Side-chain requirements of a minibinder for ribosomal protein bS20c

A surface that mixes exposed hydrophobic side chains with lysines and arginines poses a chemical problem, because a binder must cover the nonpolar groups without stranding charges away from water or a partner. The site studied here, on small ribosomal subunit protein bS20c from the PX clade, was of this kind, and it was largely helical with a loop at one end.

Target sequence: MANTKSSKKRIKTNKRNRIQNNSYKSLIKSHEKKHLSLIKSSSEQTSKGDEETSNSQALLRASFSSVVSQIDKAVKKNIIHKNTAIRKKTNLFKKTFPTVN

Starting minibinder, 93 residues: MSDKEKVEYLENFFIRADFMAALFEEFKSGDLDKDLIKDLISDIKEYMENLKYSEKVLKKLRKDDPEYKYYAKELRRIKKFFDKLAKEFEEKQ

This is the structural model for those sequences.
């Protein structure tokens, strides 16, 4: 039963997908960690002048877009589900751009 | 808040609003679970409350500021967009 051509193709595809999935999941975690560190570093520098605050916000926006891009790539490659990606992106957005009030 | 600080606040709010709008437009096209839809609606409504604060900041800006009409137009655009976005997600429930 497991020796059919369809079954053998599925086993080979699953091994390749597992290796690729682990690489992408590690890459997403690395990007998320770097971005969260940037948020923390940026928060500590908000008391400095307007020019440094503006540069820090530009770096945050670029870093956020980069992490979103990595998450979107993982969805396109079927490594993570769209709903998981949506939750990651909204949580990251809220941490990056907290509401004022 | 000085007028300079009010302008800076409003411009930063527009940038954040555009980022959020771009993200949530992408989310519309999927089969979303009910709990996620509920959380997304809550996020939109929280941001619309922040928009009300931005409207208060605009009201305190001098009306003869050359950018006043531009900021008012941008806040109306953002409000209209997020009202539509909230309605679209509520229809998915």
């Amino acid at each position: 039963m497991a020796n059919t051509k369809s079954s053998k193709k599925r086993i080979k595809t699953n091994k390749r997908n597992r290796i690729q999935n682990n690489s992408y999941k590690s890459l997403i975690k690395s990007h998320e960690k770097k971005h969260l560190s940037l948020i923390k570093s940026s928060s500590e520098q908000t008391s400095k002048g307007d020019e440094e605050t503006s540069n820090s916000q530009a770096l945050l926006r670029a870093s956020f877009s980069s992490v979103v891009s990595q998450i979107d790539k993982a969805v396109k490659k079927n490594i993570i589900h769209k709903n998981t990606a949506i939750r990651k992106k909204t949580n990251l957005f809220k941490k990056t751009f907290p509401t004022v009030n | 808040m000085s007028d300079k600080e009010k302008v800076e606040y409003l411009e930063n709010f527009f940038i954040r609003a555009d980022f959020m709008a771009a993200l949530f437009e992408e989310f519309k096209s999927g089969d979303l679970d009910k709990d996620l839809i509920k959380d997304l609606i809550s996020d939109i409504k929280e941001y619309m409350e922040n928009l009300k604060y931005s409207e208060k900041v605009l009201k305190k800006l001098r009306k003869d500021d050359p950018e006043y009409k531009y900021y008012a137009k941008e806040l109306r655009r953002i409000k209209k967009f997020f009202d539509k976005l909230a309605k679209e997600f509520e229809e998915k429930q």

All structures were computed, and each change in binding reflects a model's assessment of the predicted interface rather than a measurement. The binder met the target through its first two helices. Each variant was built on the best design so far, called the reference, and compared with it, and swaps were carried forward only where stated.

The first variant carried I15F in helix 1, where the isoleucine had rested against target R61. Predicted binding was greatly diminished. No reliable pose emerged, so the idea that the larger ring crowded its surroundings remained an inference.

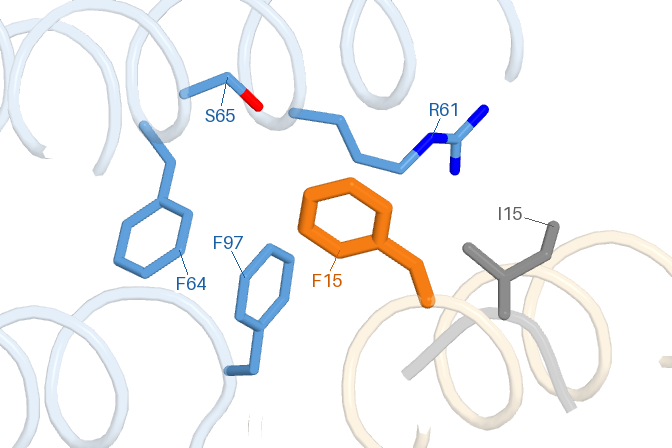
I15F beside target R61, F64, S65 and F97, with the old side chain in gray, the new one in orange and target residues in blue. Throughout, dashed lines are the polar contacts of just the one model drawn; the text follows the consensus of the predictions, so the two can differ.

L36F/E46D altered helix 2, where L36 had packed on target N83, I86 and R87, and E46 had touched and hydrogen-bonded to target T99. The pair rendered the binder far less sticky in the model, and its placement was uncertain. Added bulk at position 36 or shorter reach at position 46 could have been responsible.

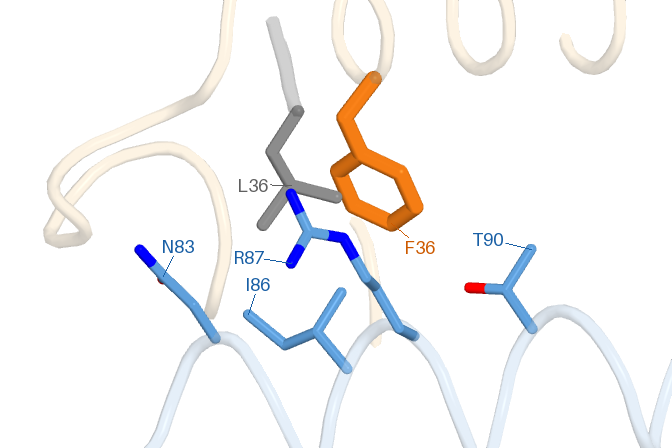
L36F with target N83, I86, R87 and T90.

F27L replaced a helix 1 ring that lay across target I86, K89 and T90. Following this swap, the binder was expected to bind far less tightly. The complex could not be modelled with confidence, but leucine plausibly covered too little of the surface that the flat ring had spanned.

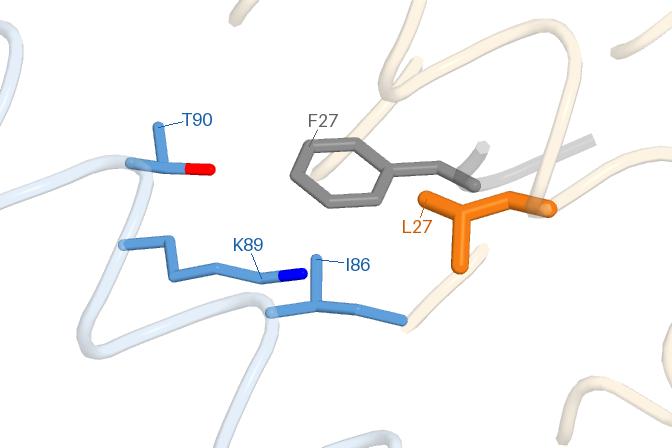
F27L with target I86, K89 and T90.

L40M changed a helix 2 leucine in contact with target I86. The variant's predicted binding fell far short of the reference. Without a dependable pose, one could only suppose that flexible methionine filled this space less well than branched leucine.

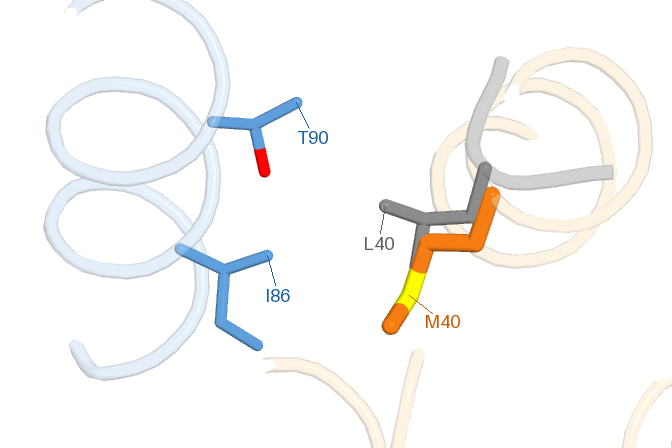
L40M with target I86 and T90.

Y9F/L36A was examined next, altering a helix 1 tyrosine that lay on target V100 and the leucine against target N83, I86 and R87. Computed binding was sharply reduced, and no trustworthy arrangement was found. Truncating the leucine was the larger chemical change, although this variant could not separate the two swaps.

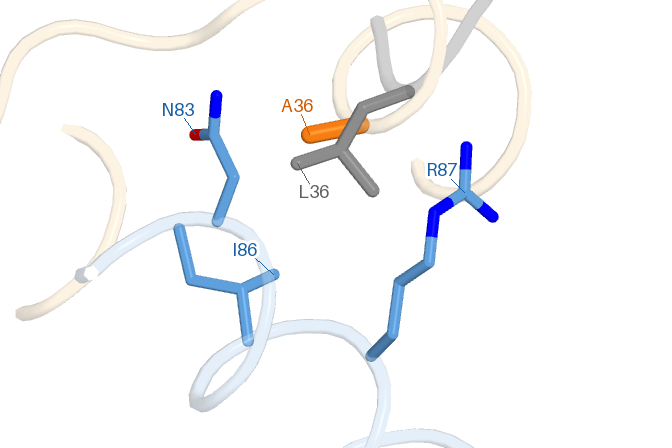
L36A, laid onto the earlier design's pose, with target N83, I86 and R87.

D43I replaced a helix 2 aspartate that packed against target K94 and formed a salt bridge with it. The swap made the binder stickier in the prediction, and this variant became the reference. Isoleucine still lay against K94, probably suiting the hydrocarbon stem of that lysine while avoiding the cost of partly burying a carboxylate. Elsewhere, binder Y9 gained a hydrogen bond to the backbone of target V100, binder F19 reached target F97, and the backbone of binder D31 bonded to target N83. Binder F24 and F27 left target T90, and binder L40 left target I86, so the benefit may have involved a wider resettling.

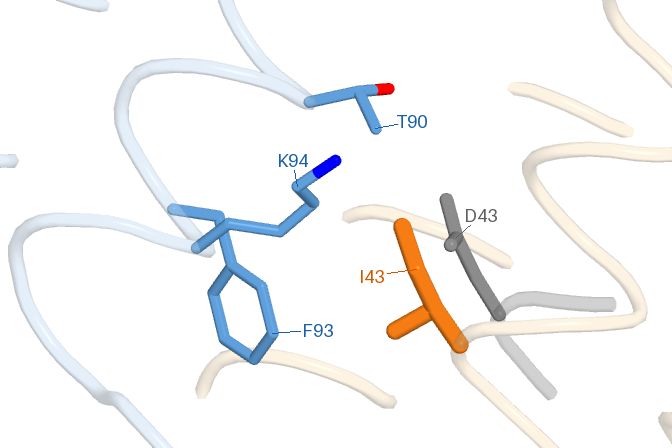
D43I with target T90, F93 and K94.

I15F was then made on this background, where I15 still touched target R61. With the swap, the binder was predicted to hold the target much less tightly. The ring contacted target R61 and F97, and binder L23 reached target F64, but binder F19 lost target R61 and binder Y53 lost target N101. The new ring seemed to compete with F19, one helical turn away.

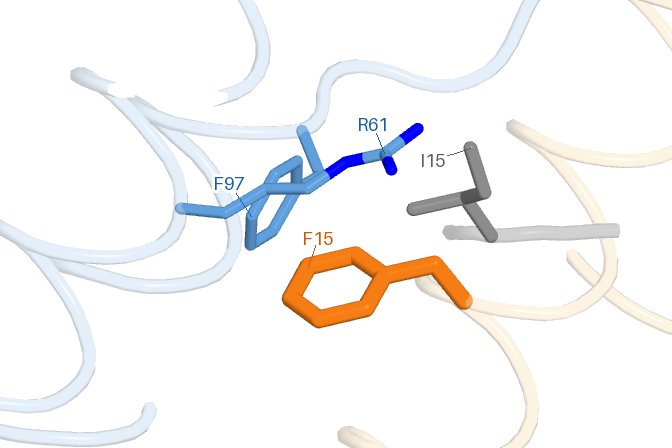
I15F with target R61 and F97.

D31H changed the binder loop residue whose backbone bonded to target N83. In modelled binding, the variant underperformed the reference by a wide margin and gave no credible pose. A backbone bond requires no particular side chain, so the aspartate may have mattered through the shape of the loop or its charge near a basic surface.

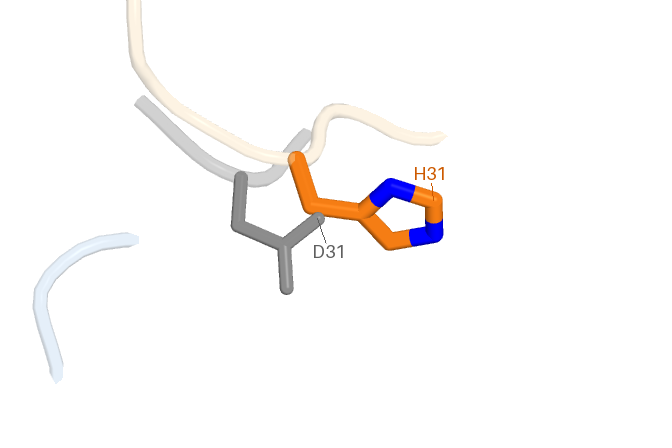
D31H, with no target residue close enough to be drawn.

I43E put an acid in place of the isoleucine lying on target K94. Predicted binding was diminished. Glutamate kept the packing contact but formed no salt bridge. Since isoleucine fared better than both acids, the position appeared to prefer nonpolar contact to an opposite charge.

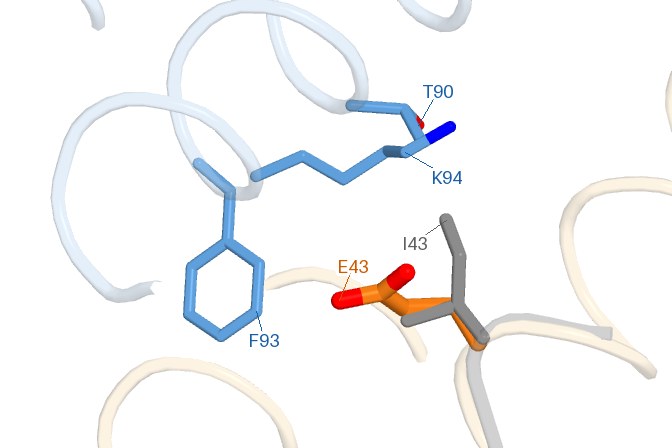
I43E with target T90, F93 and K94.

Y9F removed the hydroxyl that bonded to the backbone of target V100. It left the binder about as sticky as before in the model. The ring still rested on V100, suggesting that the hydrogen bond added little. This also pointed to L36A as the likelier cause of the loss with Y9F/L36A, although the backgrounds differed.

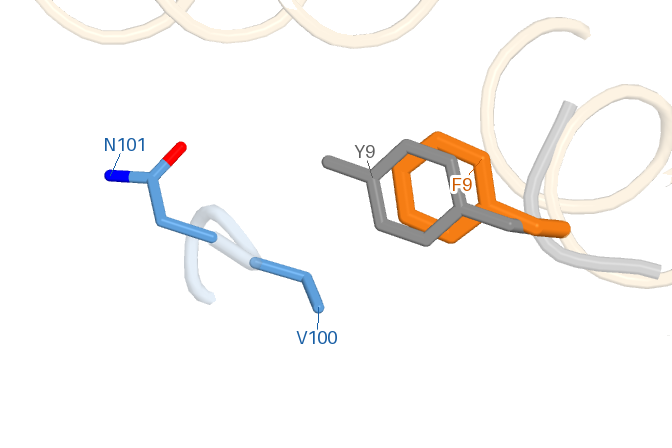
Y9F with target V100 and N101.

M20A shortened a helix 1 methionine that packed on target F93. After this swap, much weaker binding was expected. Alanine still touched F93 and binder E46 met target T99, but binder Y9 lost its hydrogen bond, and binder F19 and Y53 parted from target F97 and N101, respectively. The long methionine probably both covered the aromatic ring and supported the surrounding fit.

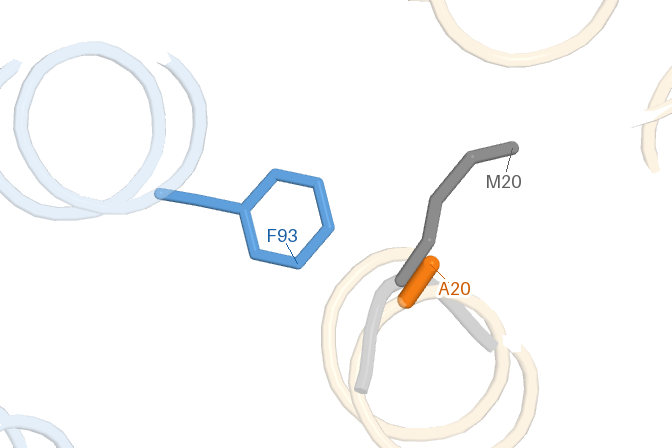
M20A with target F93.

E8Q neutralized a helix 1 glutamate that sat near the like charge of target D50. The variant's computed binding paralleled the reference. Glutamine only grazed target D50 and T53, so any repulsion relieved here was presumably weak.

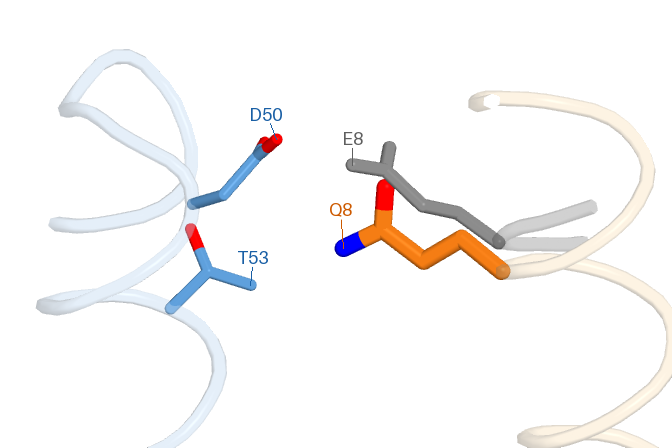
E8Q with target D50 and T53.

L36I moved the branch point of a side chain that now lay on target I86 and R87. Predicted binding was enhanced, and the swap joined D43I in the reference. Isoleucine kept both contacts and added target N83. Binder D33 gained a hydrogen bond to that asparagine, while binder D35 and D39 formed salt bridges with target R87 and K94, respectively. The hydrogen bonds from binder S29 to target K82 and from the binder D31 backbone to target N83 were lost. A change of shape at constant size may have seated helix 2 so that its acids met the target's basic groups more effectively.

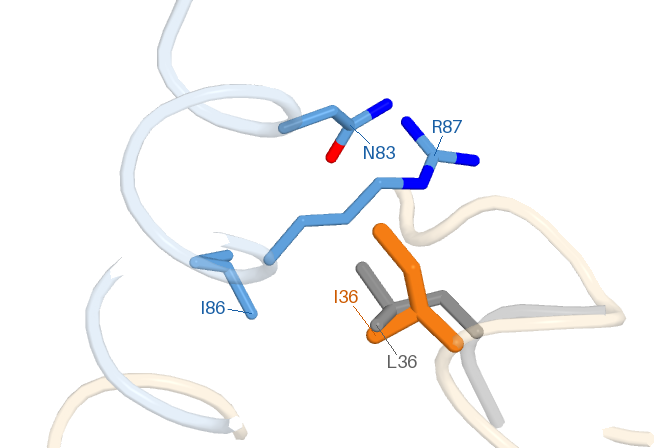
L36I with target N83, I86 and R87.

D33E lengthened a binder loop acid that touched and hydrogen-bonded to target N83 and paired with target R87. The modelled binder was neither appreciably more nor less sticky. Glutamate reproduced these interactions, suggesting that the loop could absorb the extra methylene.

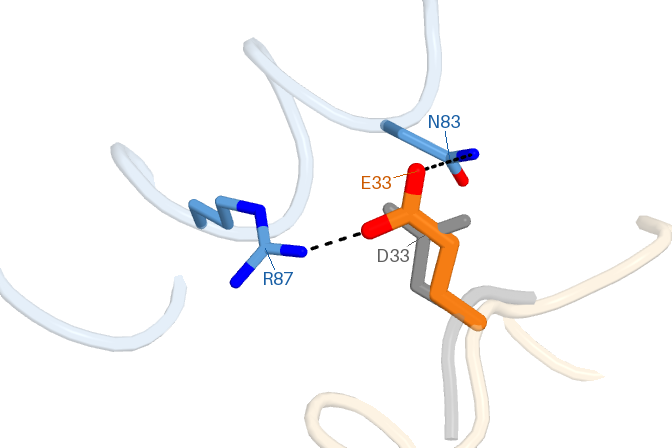
D33E with target N83 and R87.

I15F was introduced into the D43I/L36I reference, again replacing the isoleucine on target R61. Following the swap, predicted binding was far weaker. The ring reached target R61 and F97 and binder S29 regained its bond to target K82, but binder F19 again lost R61, and binder I36 lost target I86. The repeated effect on F19 strengthened the case for crowding between the two rings.

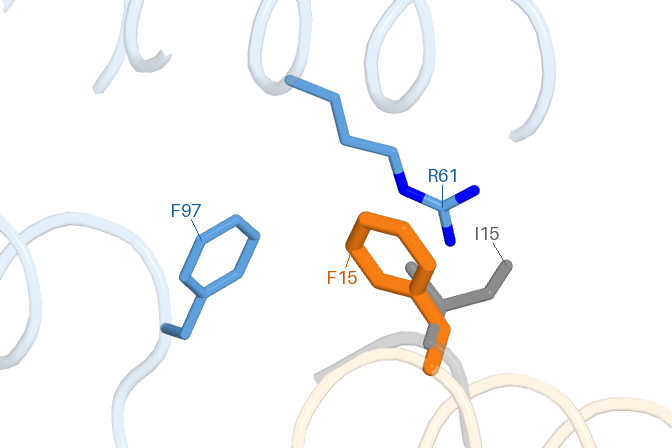
I15F with target R61 and F97.

Y9H replaced the tyrosine that packed on target V100 and bonded to its backbone. The variant roughly matched the reference in computed binding. Histidine made no persistent target contact, and binder I36 slipped off target I86, so the binder evidently depended little on position 9.

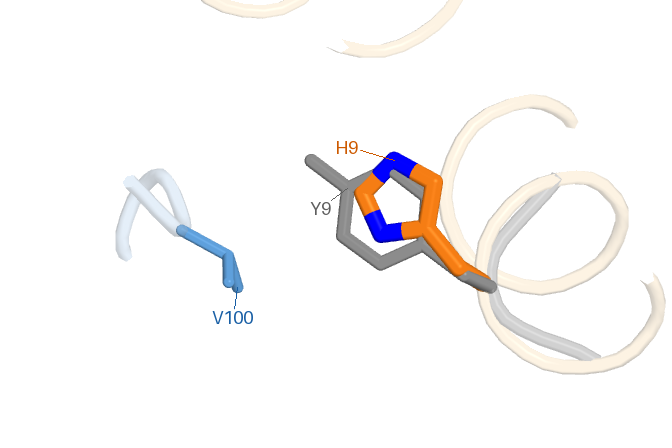
Y9H with target V100.

E11K/N50E combined a charge reversal in helix 1, at a residue without stable target contact, with a swap in helix 2, where N50 touched target T99 and bonded to the backbone of target V100. Predicted binding improved, and both swaps entered the reference. Binder E50 kept those interactions and added packing on V100, while K11 still had no steady partner and binder Y9 lost its hydrogen bond. The longer glutamate may have fitted the target loop better, but neither swap was tested alone.

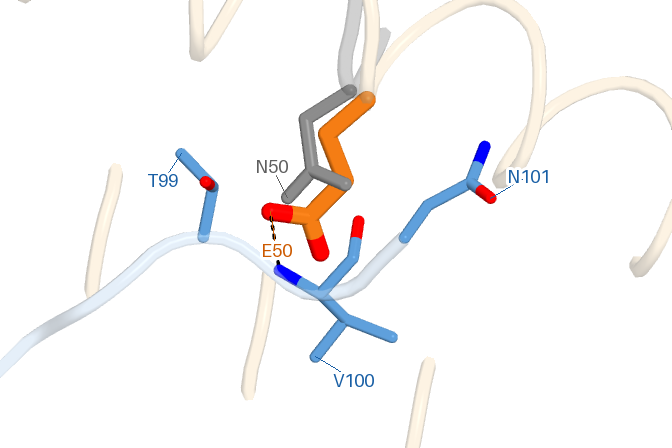
N50E with target T99, V100 and N101.

I15F/F19M changed two helix 1 neighbors, I15 on target R61 and F19 on target R61, F64 and F97. Together they left predicted stickiness essentially unchanged. Binder F15 contacted target Q57, R61 and F97, M19 preserved the contacts of the old ring, and binder L23 reached target F64. Flexible methionine plausibly made room for a phenylalanine that had been costly alone, although the reference had also changed since those variants.

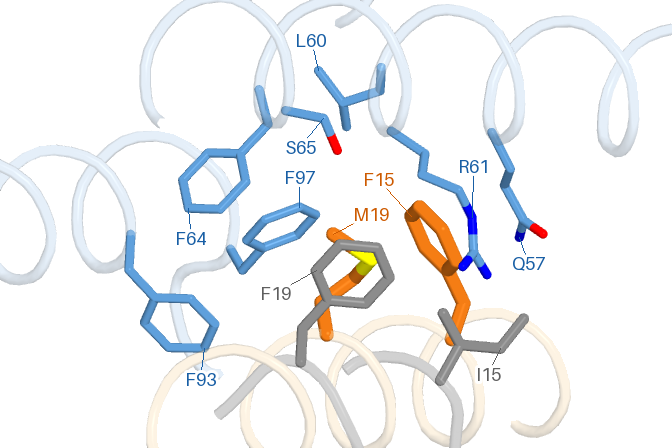
I15F/F19M with target residues including Q57, R61, F64 and F97.

G30E added an acidic side chain at a binder loop glycine that only brushed target K82. With it, the binder was expected to bind about as tightly as the reference. Glutamate formed a salt bridge with K82 and packed on it and on target I86, which binder L32 also reached. These added contacts did not explain the unchanged outcome.

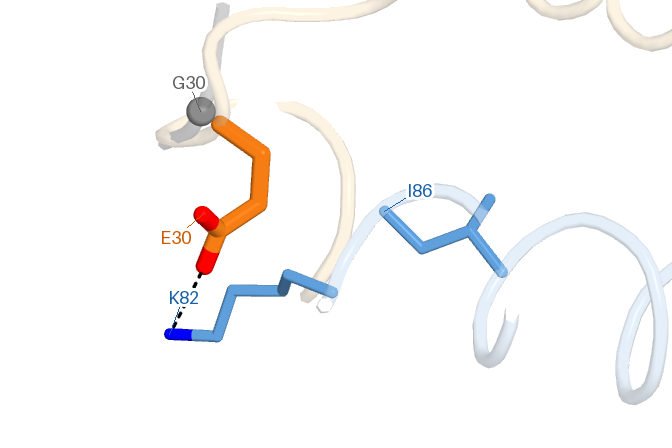
G30E with target K82 and I86.

The best design was therefore the one carrying E11K/L36I/D43I/N50E. Its predicted binding was far better than that of the starting design, and its interface was modelled with confidence.

Final sequence: MSDKEKVEYLKNFFIRADFMAALFEEFKSGDLDKDIIKDLISIIKEYMEELKYSEKVLKKLRKDDPEYKYYAKELRRIKKFFDKLAKEFEEKQ

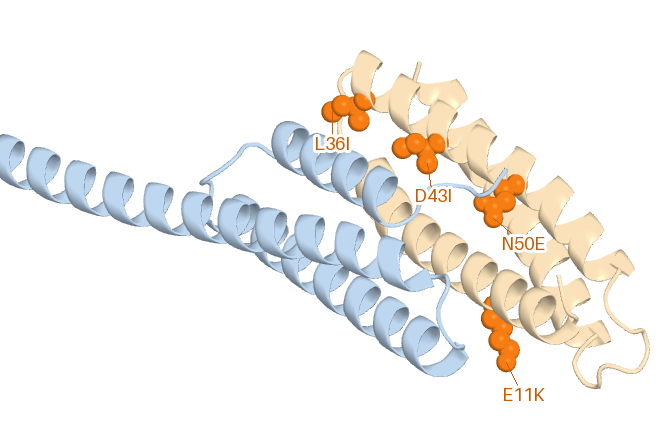
The final complex, with the target in pale blue, the binder in pale orange and the side chains that differ from the start as orange spheres.

Taken together, the predictions favored a closely fitted nonpolar face on the binder. On helix 1, I15 and F19 lay against target R61, with F19 extending to target F64 and F97. The long M20 covered target F93, and the aromatic F27 spanned target I86 and K89. On helix 2, the predictions favored branched aliphatic residues, namely isoleucine at 36 against target N83, I86 and R87, leucine at 40 against target T90, and isoleucine at 43 against target F93 and K94. Acids bordered this face, with binder D33 and D35 paired with target R87, binder D39 with target K94, and binder E50, introduced together with K11, meeting the target loop at T99 and V100.

The predictions disfavored a ring at binder position 15 while F19 remained, alanine at 20, leucine at 27, histidine at 31, methionine at 40 and an acid at 43. Large changes of size at 36 were also suspect, though tested only alongside other swaps. Binder positions 8, 9, 30 and 33 tolerated the single swaps tried without benefit, so the modelled interface appeared to reward the fit of its packed side chains more than an extra polar contact at its edge.